# Tuning a minibinder against a PTS EIIA domain, mutation by mutation

A protein surface that mixes oily side chains with charged ones poses an awkward problem. A binder gains from covering the hydrophobic groups, but it also strips water from their polar neighbours, which then need new partners. Such a surface was the site here, on a PTS EIIA type-2 domain-containing protein from Gammaproteobacteria.

The target sequence: MSQKMITELTNVNLIKGNLQANNKKEVFEELAQMLFENNRVSSKEAFLTDIEAREALSVTSMDGIAYPHAKSKAVTEPAIAVGVKREGIEYGDEEGVKPTVFFMIASPDNGADHHIYVLQELFGKFSEEFIEDIHNAKDENQILNILINS

The starting minibinder, 94 residues long: SAEAVKELRRKLEKVRDRFRAAGISSINPGDLAEELLKLEHKAKTEEEKEVIKIALEYILKKYGVIPGKPRSAGATISVDYLPNVIDDAVAASQ

Structure prediction before any mutation:
């Protein structure tokens, strides 16, 4: 039986159905700001430093979805911030695809591997249908319902 | 399935080389699991996906990867090991 890790780690206050960001750095900043405002990270700047360090190892984009993530001492509770930019963001994907859906995964730096099971669940959801459903959602509640029901 | 094992080994050699180029000599079991998940998603045949799943299950079991709990083994994995993981996983599956 699969675990529903994603729905335990996000909520409507951590979902933004229309990102204001216009580039990769701005996406990271906008999502990290949501995590900070919702008390999931204690320092936006420290968390972003850890995100950038992890991103430097390999680009966290696949099939039109981005999953920036880090284990960070700045993370107080594991959480996922979700963002949508239907126009797509240049992200450095090896296949040149511009992701439109973003899952920022914040994990405490406590030795646990929360992110592995989150990634496993997330990659199991990747499909053109999943992305299209999210693009057609009219608000953050509908996005959350898609995540719950997928 | 011997062809799928050989292909996974080759892909993991490239992953090792990428880590080496970045100055990284060891990684967490979770980092290896992430690389295997990415390879599984991108795999073109079911035979390749099956071999990758065997390697992934081996790593999760060997290192005691449990959601939300620190690993009791606490180990790091040498990046030089990466191409060998499938051979050990197949041996363990006997």
């Amino acid at each position: 039986m699969s675990q529903k890790m994603i729905t335990e780690l996000t909520n409507v206050n951590l979902i933004k159905g229309n990102l204001q960001a216009n580039n990769k750095k701005e996406v990271f900043e906008e999502l990290a700001q949501m995590l900070f405002e919702n008390n999931r990270v204690s320092s936006k700047e420290a968390f972003l430093t850890d995100i950038e360090a992890r991103e430097a190892l390999s680009v966290t984009s696949m099939d039109g979805i981005a999953y920036p993530h880090a284990k960070s001492k700045a993370v107080t509770e594991p959480a996922i911030a979700v963002g949508v930019k239907r126009e797509g963001i240049e992200y450095g994907d090896e296949e040149g695809v511009k992701p439109t859906v973003f899952f920022m995964i914040a994990s405490p730096d406590n030795g646990a591997d929360h992110h592995i099971y989150v990634l496993q669940e997330l990659f199991g959801k990747f499909s053109e249908e999943f992305i299209e459903d999210i693009h057609n959602a009219k608000d953050e509640n509908q996005i959350l319902n898609i995540l719950i029901n997928s | 399935s011997a062809e799928a094992v050989k292909e996974l080994r080759r892909k993991l050699e490239k992953v090792r080389d990428r880590f080496r180029a970045a100055g990284i000599s060891s990684i967490n079991p979770g980092d290896l699991a992430e690389e295997l998940l990415k390879l599984e998603h991108k795999a073109k045949t079911e035979e390749e996906k099956e071999v990758i799943k065997i390697a992934l299950e081996y790593i999760l079991k060997k290192y005691g990867v449990i959601p939300g709990k620190p690993r009791s083994a606490g180990a790091t994995i040498s990046v030089d090991y990466l191409p060998n993981v499938i051979d050990d996983a197949v041996a363990a599956s006997q």

Nothing was measured in a lab: the structures were predicted, and every outcome was judged from the modelled interface. Each mutant was made from, and compared with, the best design so far, called the template.

## Gly30 to Ala and Val65 to Ile

Gly30, in the binder's second helix, only grazed the target's Asp113, His115 and Ile116. Val65, in a binder loop, rested against Asp113 and made a backbone hydrogen bond to the target's Tyr117.

The double mutant was a better predicted binder and became the template. Ala30 settled against Asp113 and Ile116, while Ile65 kept the valine's contacts. Alanine may have filled a small gap and steadied the helix, but neither mutation was tried alone, so the credit could not be divided.

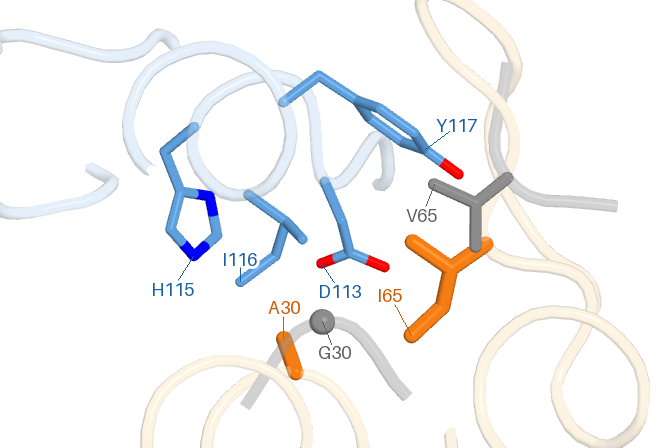
Gly30 to Ala and Val65 to Ile, with old side chains in gray, new ones in orange, and the target's Asp113, His115, Ile116 and Tyr117 in blue. These views use one predicted model apiece and draw its polar contacts as dashes; the text counts only contacts that most of the models share.

## Leu37 to Phe

Leu37, in the binder's second helix, lay against the target's Leu119, Gln120 and Phe123. Phenylalanine here was predicted to impair binding and was dropped. The ring reached Ile116, Gln120 and Phe123 but not Leu119. Both side chains are hydrophobic, so the trouble probably lay in the ring's size or flat shape.

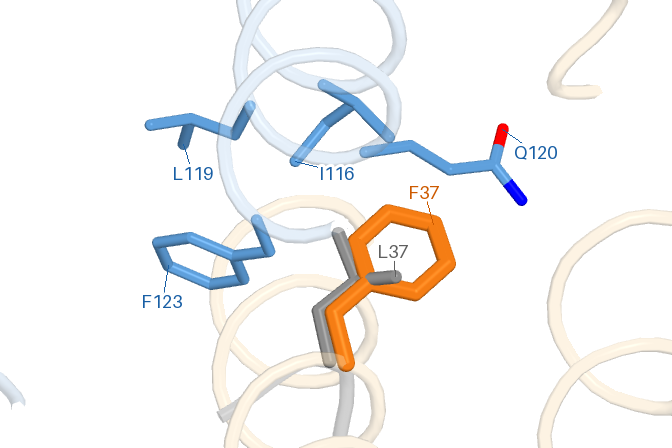
Leu37 to Phe beside the target's Ile116, Leu119, Gln120 and Phe123.

## Leu37 to Ala

The same leucine, with the same neighbours, was next changed to alanine. This mutant underperformed in silico, and leucine stayed. Ala37 touched only the target's Phe123, and the binder's Ala30 lost contact with Ile116. Taken with the phenylalanine result, this suggested a space suited to a medium-sized, branched side chain.

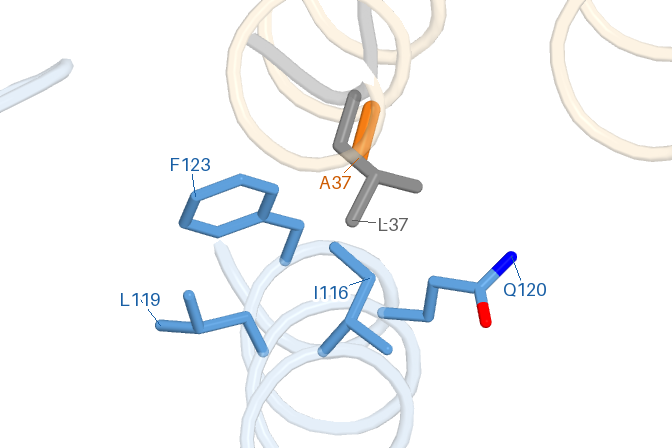
Leu37 to Ala with the target's Ile116, Leu119, Gln120 and Phe123.

## Leu60 to Ile

Leu60, in the binder's third helix, made glancing contact with the target's Ile116 and Tyr117. Isoleucine left predicted binding about the same and was not kept. It brushed only Tyr117, and a conservative swap at the fringe of the interface probably had little to alter.

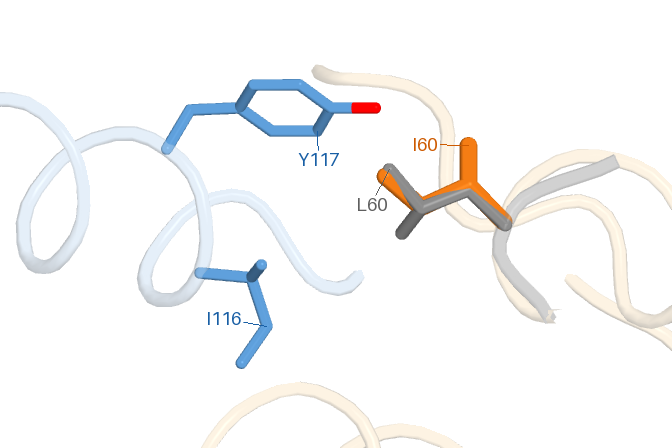
Leu60 to Ile near the target's Ile116 and Tyr117.

## Pro70 to Ala

The binder's loop residue Pro70 leaned on the target's Gly111. The alanine mutant performed on a par with the template in silico, so proline remained. Ala70 met the same glycine, suggesting that this contact did not require the proline ring.

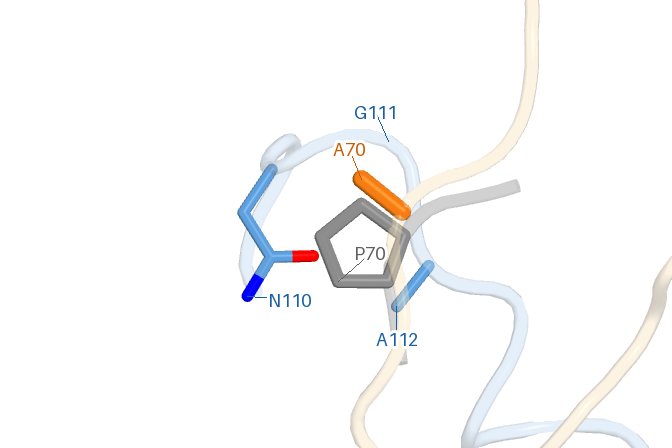
Pro70 to Ala beside the target's Asn110, Gly111 and Ala112.

## Ile66 to Val

Ile66, also in a binder loop, only just reached the target's Tyr117. Shortening it to valine was predicted neither to boost nor to diminish binding, and the template stood. Valine skimmed the same tyrosine, so the extra carbon had probably contributed little.

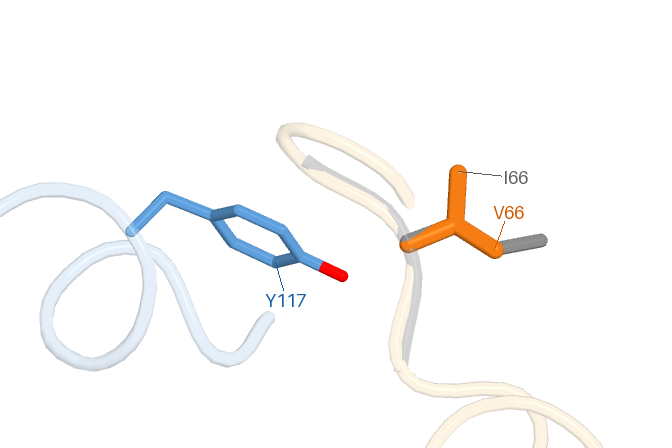
Ile66 to Val next to the target's Tyr117.

## Ala22 to Lys

Ala22, in the binder's first helix, had no lasting contact with the target. Lysine was predicted to improve binding, and this mutant became the template.

Lys22 donated a hydrogen bond to the backbone of the target's Ala56. Elsewhere, the binder's Lys38 gained a hydrogen bond to the backbone of target Ser61, while its His41 lost one to target Asp63. The likely advantage was reach, since lysine can span a gap that alanine cannot.

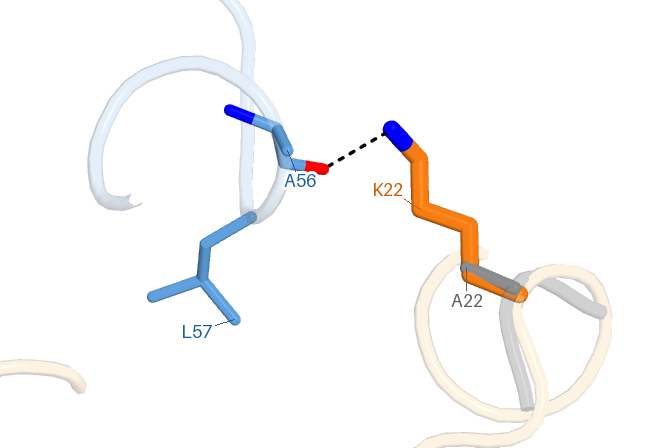
Ala22 to Lys with the target's Ala56 and Leu57.

## Arg71 to Ser

Arg71, in a binder loop, lay against the target's Asp113 and formed a salt bridge with it, while its backbone hydrogen-bonded to that of Gly111. Serine made no appreciable difference to predicted binding and was not adopted.

Ser71 kept the backbone link and added hydrogen bonds to Asp113 and the Gly111 backbone. These may have compensated for the salt bridge, or the bridge may have been worth little to begin with.

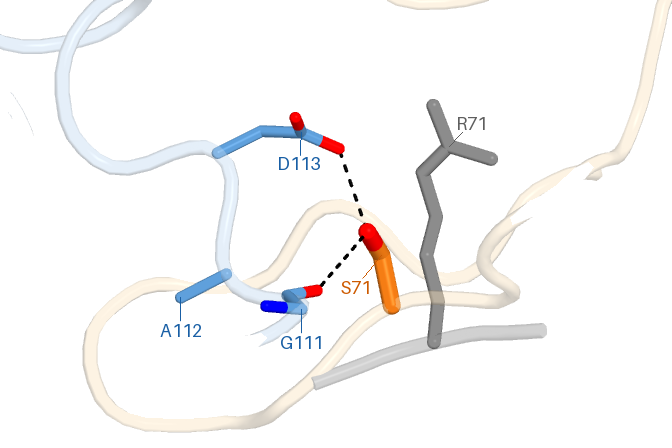
Arg71 to Ser alongside the target's Gly111, Ala112 and Asp113.

## Lys38 to Ile

From the binder's second helix, Lys38 ran along the target's Met62 and hydrogen-bonded to the Ser61 backbone. The isoleucine mutant was a poorer predicted binder and was set aside.

Ile38 touched the target's Phe123 instead, and the binder's nearby Lys42 lost its salt bridges to target Asp63 and Glu95. Lysine offers a greasy stem with a charged tip, and this polar stretch of the target seemed to call for both.

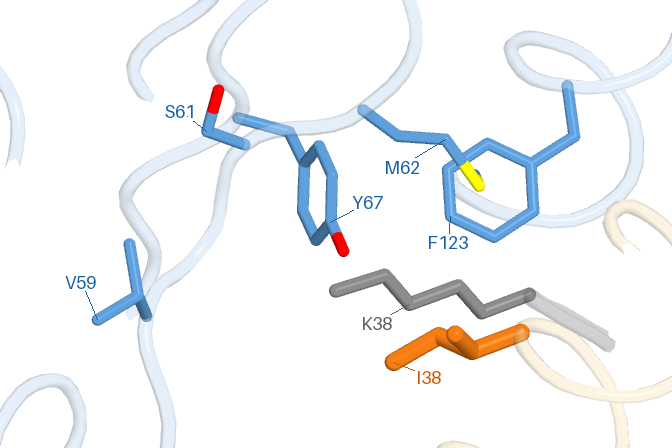
Lys38 to Ile among the target's Val59, Ser61, Met62, Tyr67 and Phe123.

## Glu34 to Gln

Glu34, in the binder's second helix, formed a salt bridge with the target's Arg54, hydrogen-bonded to His69, and nestled against His69 and Leu119. Glutamine, similar in shape but neutral, was predicted to diminish binding, so glutamate stayed.

Gln34 hydrogen-bonded to Arg54, His69 and His115 and added contact with Ile116, but the salt bridge was gone. The negative charge opposite Arg54 apparently mattered more than the added contacts.

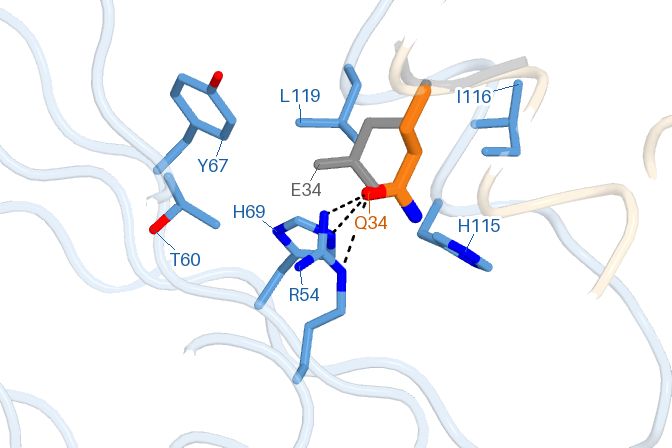
Glu34 to Gln with target residues including Arg54, His69, His115, Ile116 and Leu119.

## Arg18 to Asn

Arg18, in the binder's first helix, sat against the target's Glu94 in a salt bridge. With asparagine, predicted binding was essentially unchanged, and the template was retained. Asn18 made no persistent contact with the target. Salt bridges open to water often contribute little, which may have been the case here.

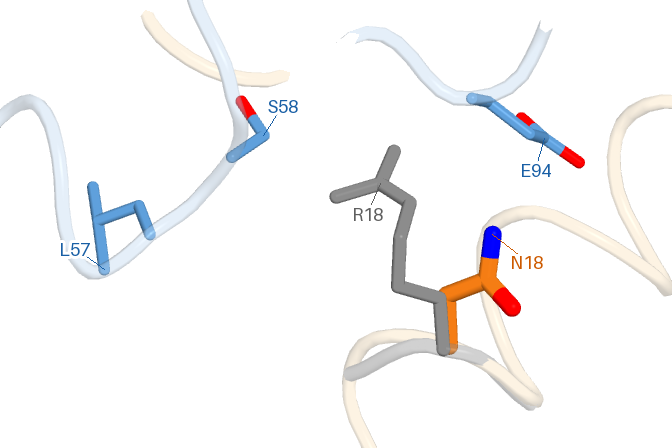
Arg18 to Asn near the target's Leu57, Ser58 and Glu94.

## Leu37 to Phe, with Lys22 present

This mutation was repeated on the template carrying Lys22, where the binder's Leu37 still touched the target's Leu119, Gln120 and Phe123. The mutant underperformed in silico and was discarded. The ring again met Ile116, Gln120 and Phe123, and the binder's His41 regained its hydrogen bond to target Asp63. The repeat supported the idea that leucine's shape fitted this spot better.

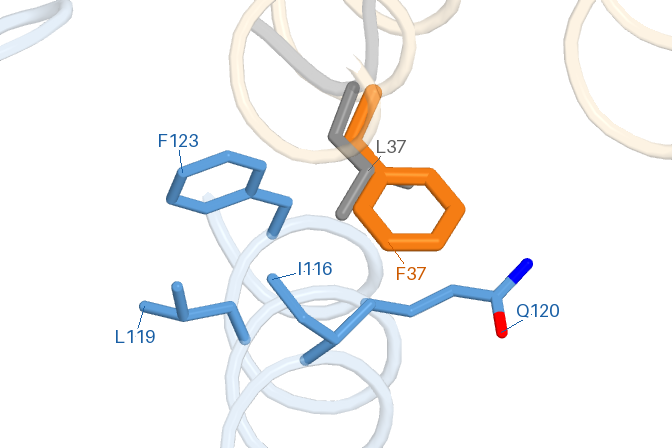
Leu37 to Phe amid the target's Ile116, Leu119, Gln120 and Phe123.

## Ile24 to Val and Ala33 to Tyr

In the template, the binder's loop residue Ile24 lightly brushed the target's Leu57, and Ala33, in the second helix, abutted target Ile116. The double mutant roughly matched the template in silico and was not carried forward.

Val24 sat against Leu57, while Tyr33 kept the Ile116 contact and hydrogen-bonded to target Gln120. However, the binder's Lys22 and Lys38 lost their hydrogen bonds to the target backbone, and its Ala30 lost touch with Ile116. Gains and losses may have cancelled, though the separate effects of the mutations remained unknown.

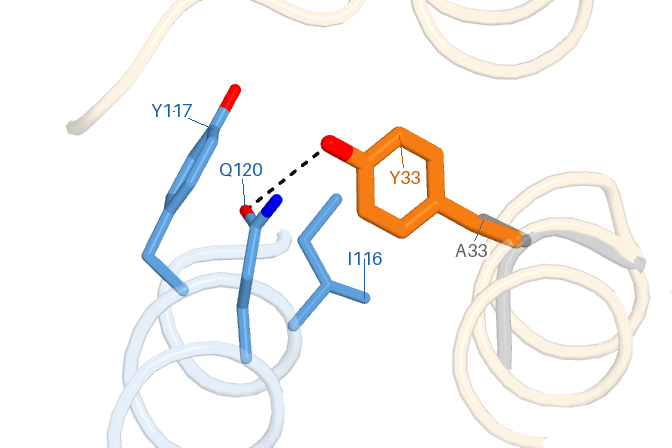
Ala33 to Tyr beside the target's Ile116, Tyr117 and Gln120.

## Asp31 to Leu

Asp31, in the binder's second helix, rested against the target's Leu57. Leucine was predicted to boost binding, making this mutant the new template.

Leu31 had the same partner. In addition, the binder's Lys22 now touched Leu57, and its Glu34 hydrogen-bonded to target His115. The likely reason was a better chemical match: a carboxylate pays to shed water beside a hydrophobic side chain, whereas leucine benefits from being buried there.

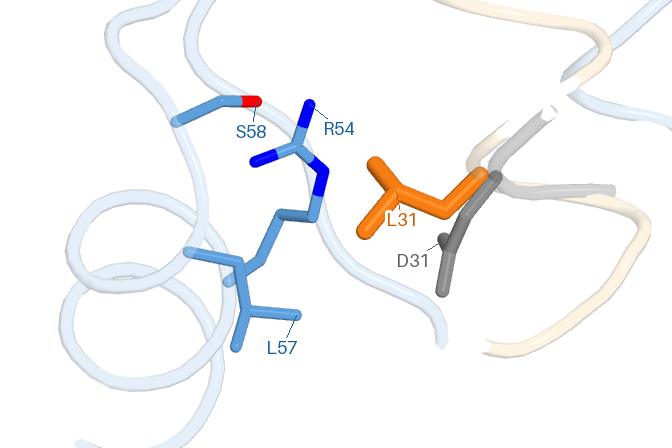
Asp31 to Leu with the target's Arg54, Leu57 and Ser58.

## Glu35 to Ser and Lys38 to Asp

Both positions lay in the binder's second helix. Glu35 hydrogen-bonded to the target's Ser58. Lys38 contacted Met62 and the Ser61 backbone and, in this template, formed a salt bridge with target Glu94.

The double mutant was a far poorer predicted binder, and the template was kept. Ser35 had no stable partner, Asp38 retained only Met62, and the binder's Lys42 lost its salt bridges to Asp63 and Glu95, as it had with Ile38. A negative charge facing these acidic target residues was probably repelled, although the mutation at position 35 may have shared the blame.

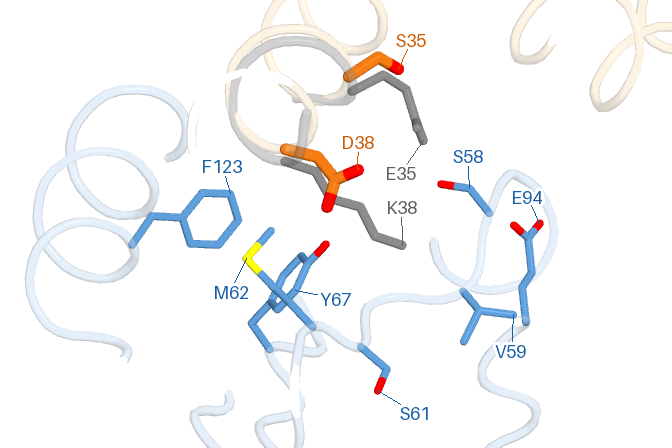
Glu35 to Ser and Lys38 to Asp with target residues including Ser58, Ser61, Met62 and Glu94.

## The final design: Ala22 to Lys, Gly30 to Ala, Asp31 to Leu and Val65 to Ile

The best design of the series carried these four mutations. It was a far better predicted binder than the start, and its interface was modelled with confidence.

Its sequence: SAEAVKELRRKLEKVRDRFRAKGISSINPALLAEELLKLEHKAKTEEEKEVIKIALEYILKKYGIIPGKPRSAGATISVDYLPNVIDDAVAASQ

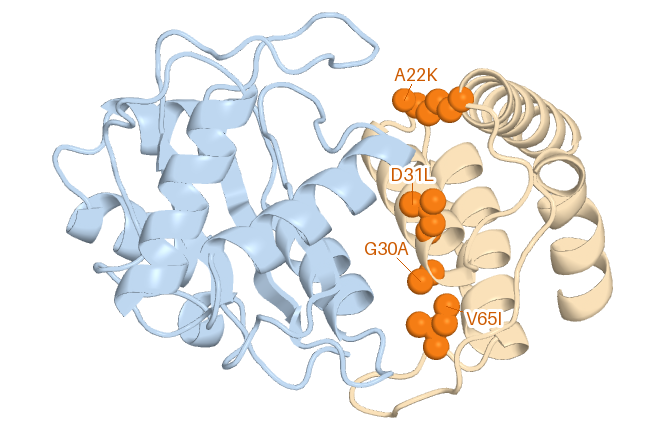
The whole final complex, with the target in pale blue, the binder in pale orange and side chains that differ from the start as orange spheres.

## What this target wants from a binder

The predictions favored an interface carried by the binder's second helix. Position 34 did best with a negative charge facing the target's Arg54. Position 37 preferred leucine to a smaller or an aromatic side chain beside target Gln120 and Phe123. Position 38 favored lysine, which, with the untested Lys42, covered target Met62 and met the acidic Asp63, Glu94 and Glu95.

Around that core, the models favored a hydrophobic residue at 31 against the target's Leu57 and a long hydrogen bond donor at 22 reaching the backbone of target Ala56. The binder's Ala30 and Ile65 were favored when introduced together. The substitutions tried at binder positions 18, 60, 66, 70 and 71, and at 24 and 33 jointly, made little difference.

The predictions argued against neutralizing position 34, resizing 37, or replacing the lysine at 38 with a purely hydrophobic residue or, probably, an acidic one. Overall, they rewarded a match in charge and shape more reliably than simply adding contacts.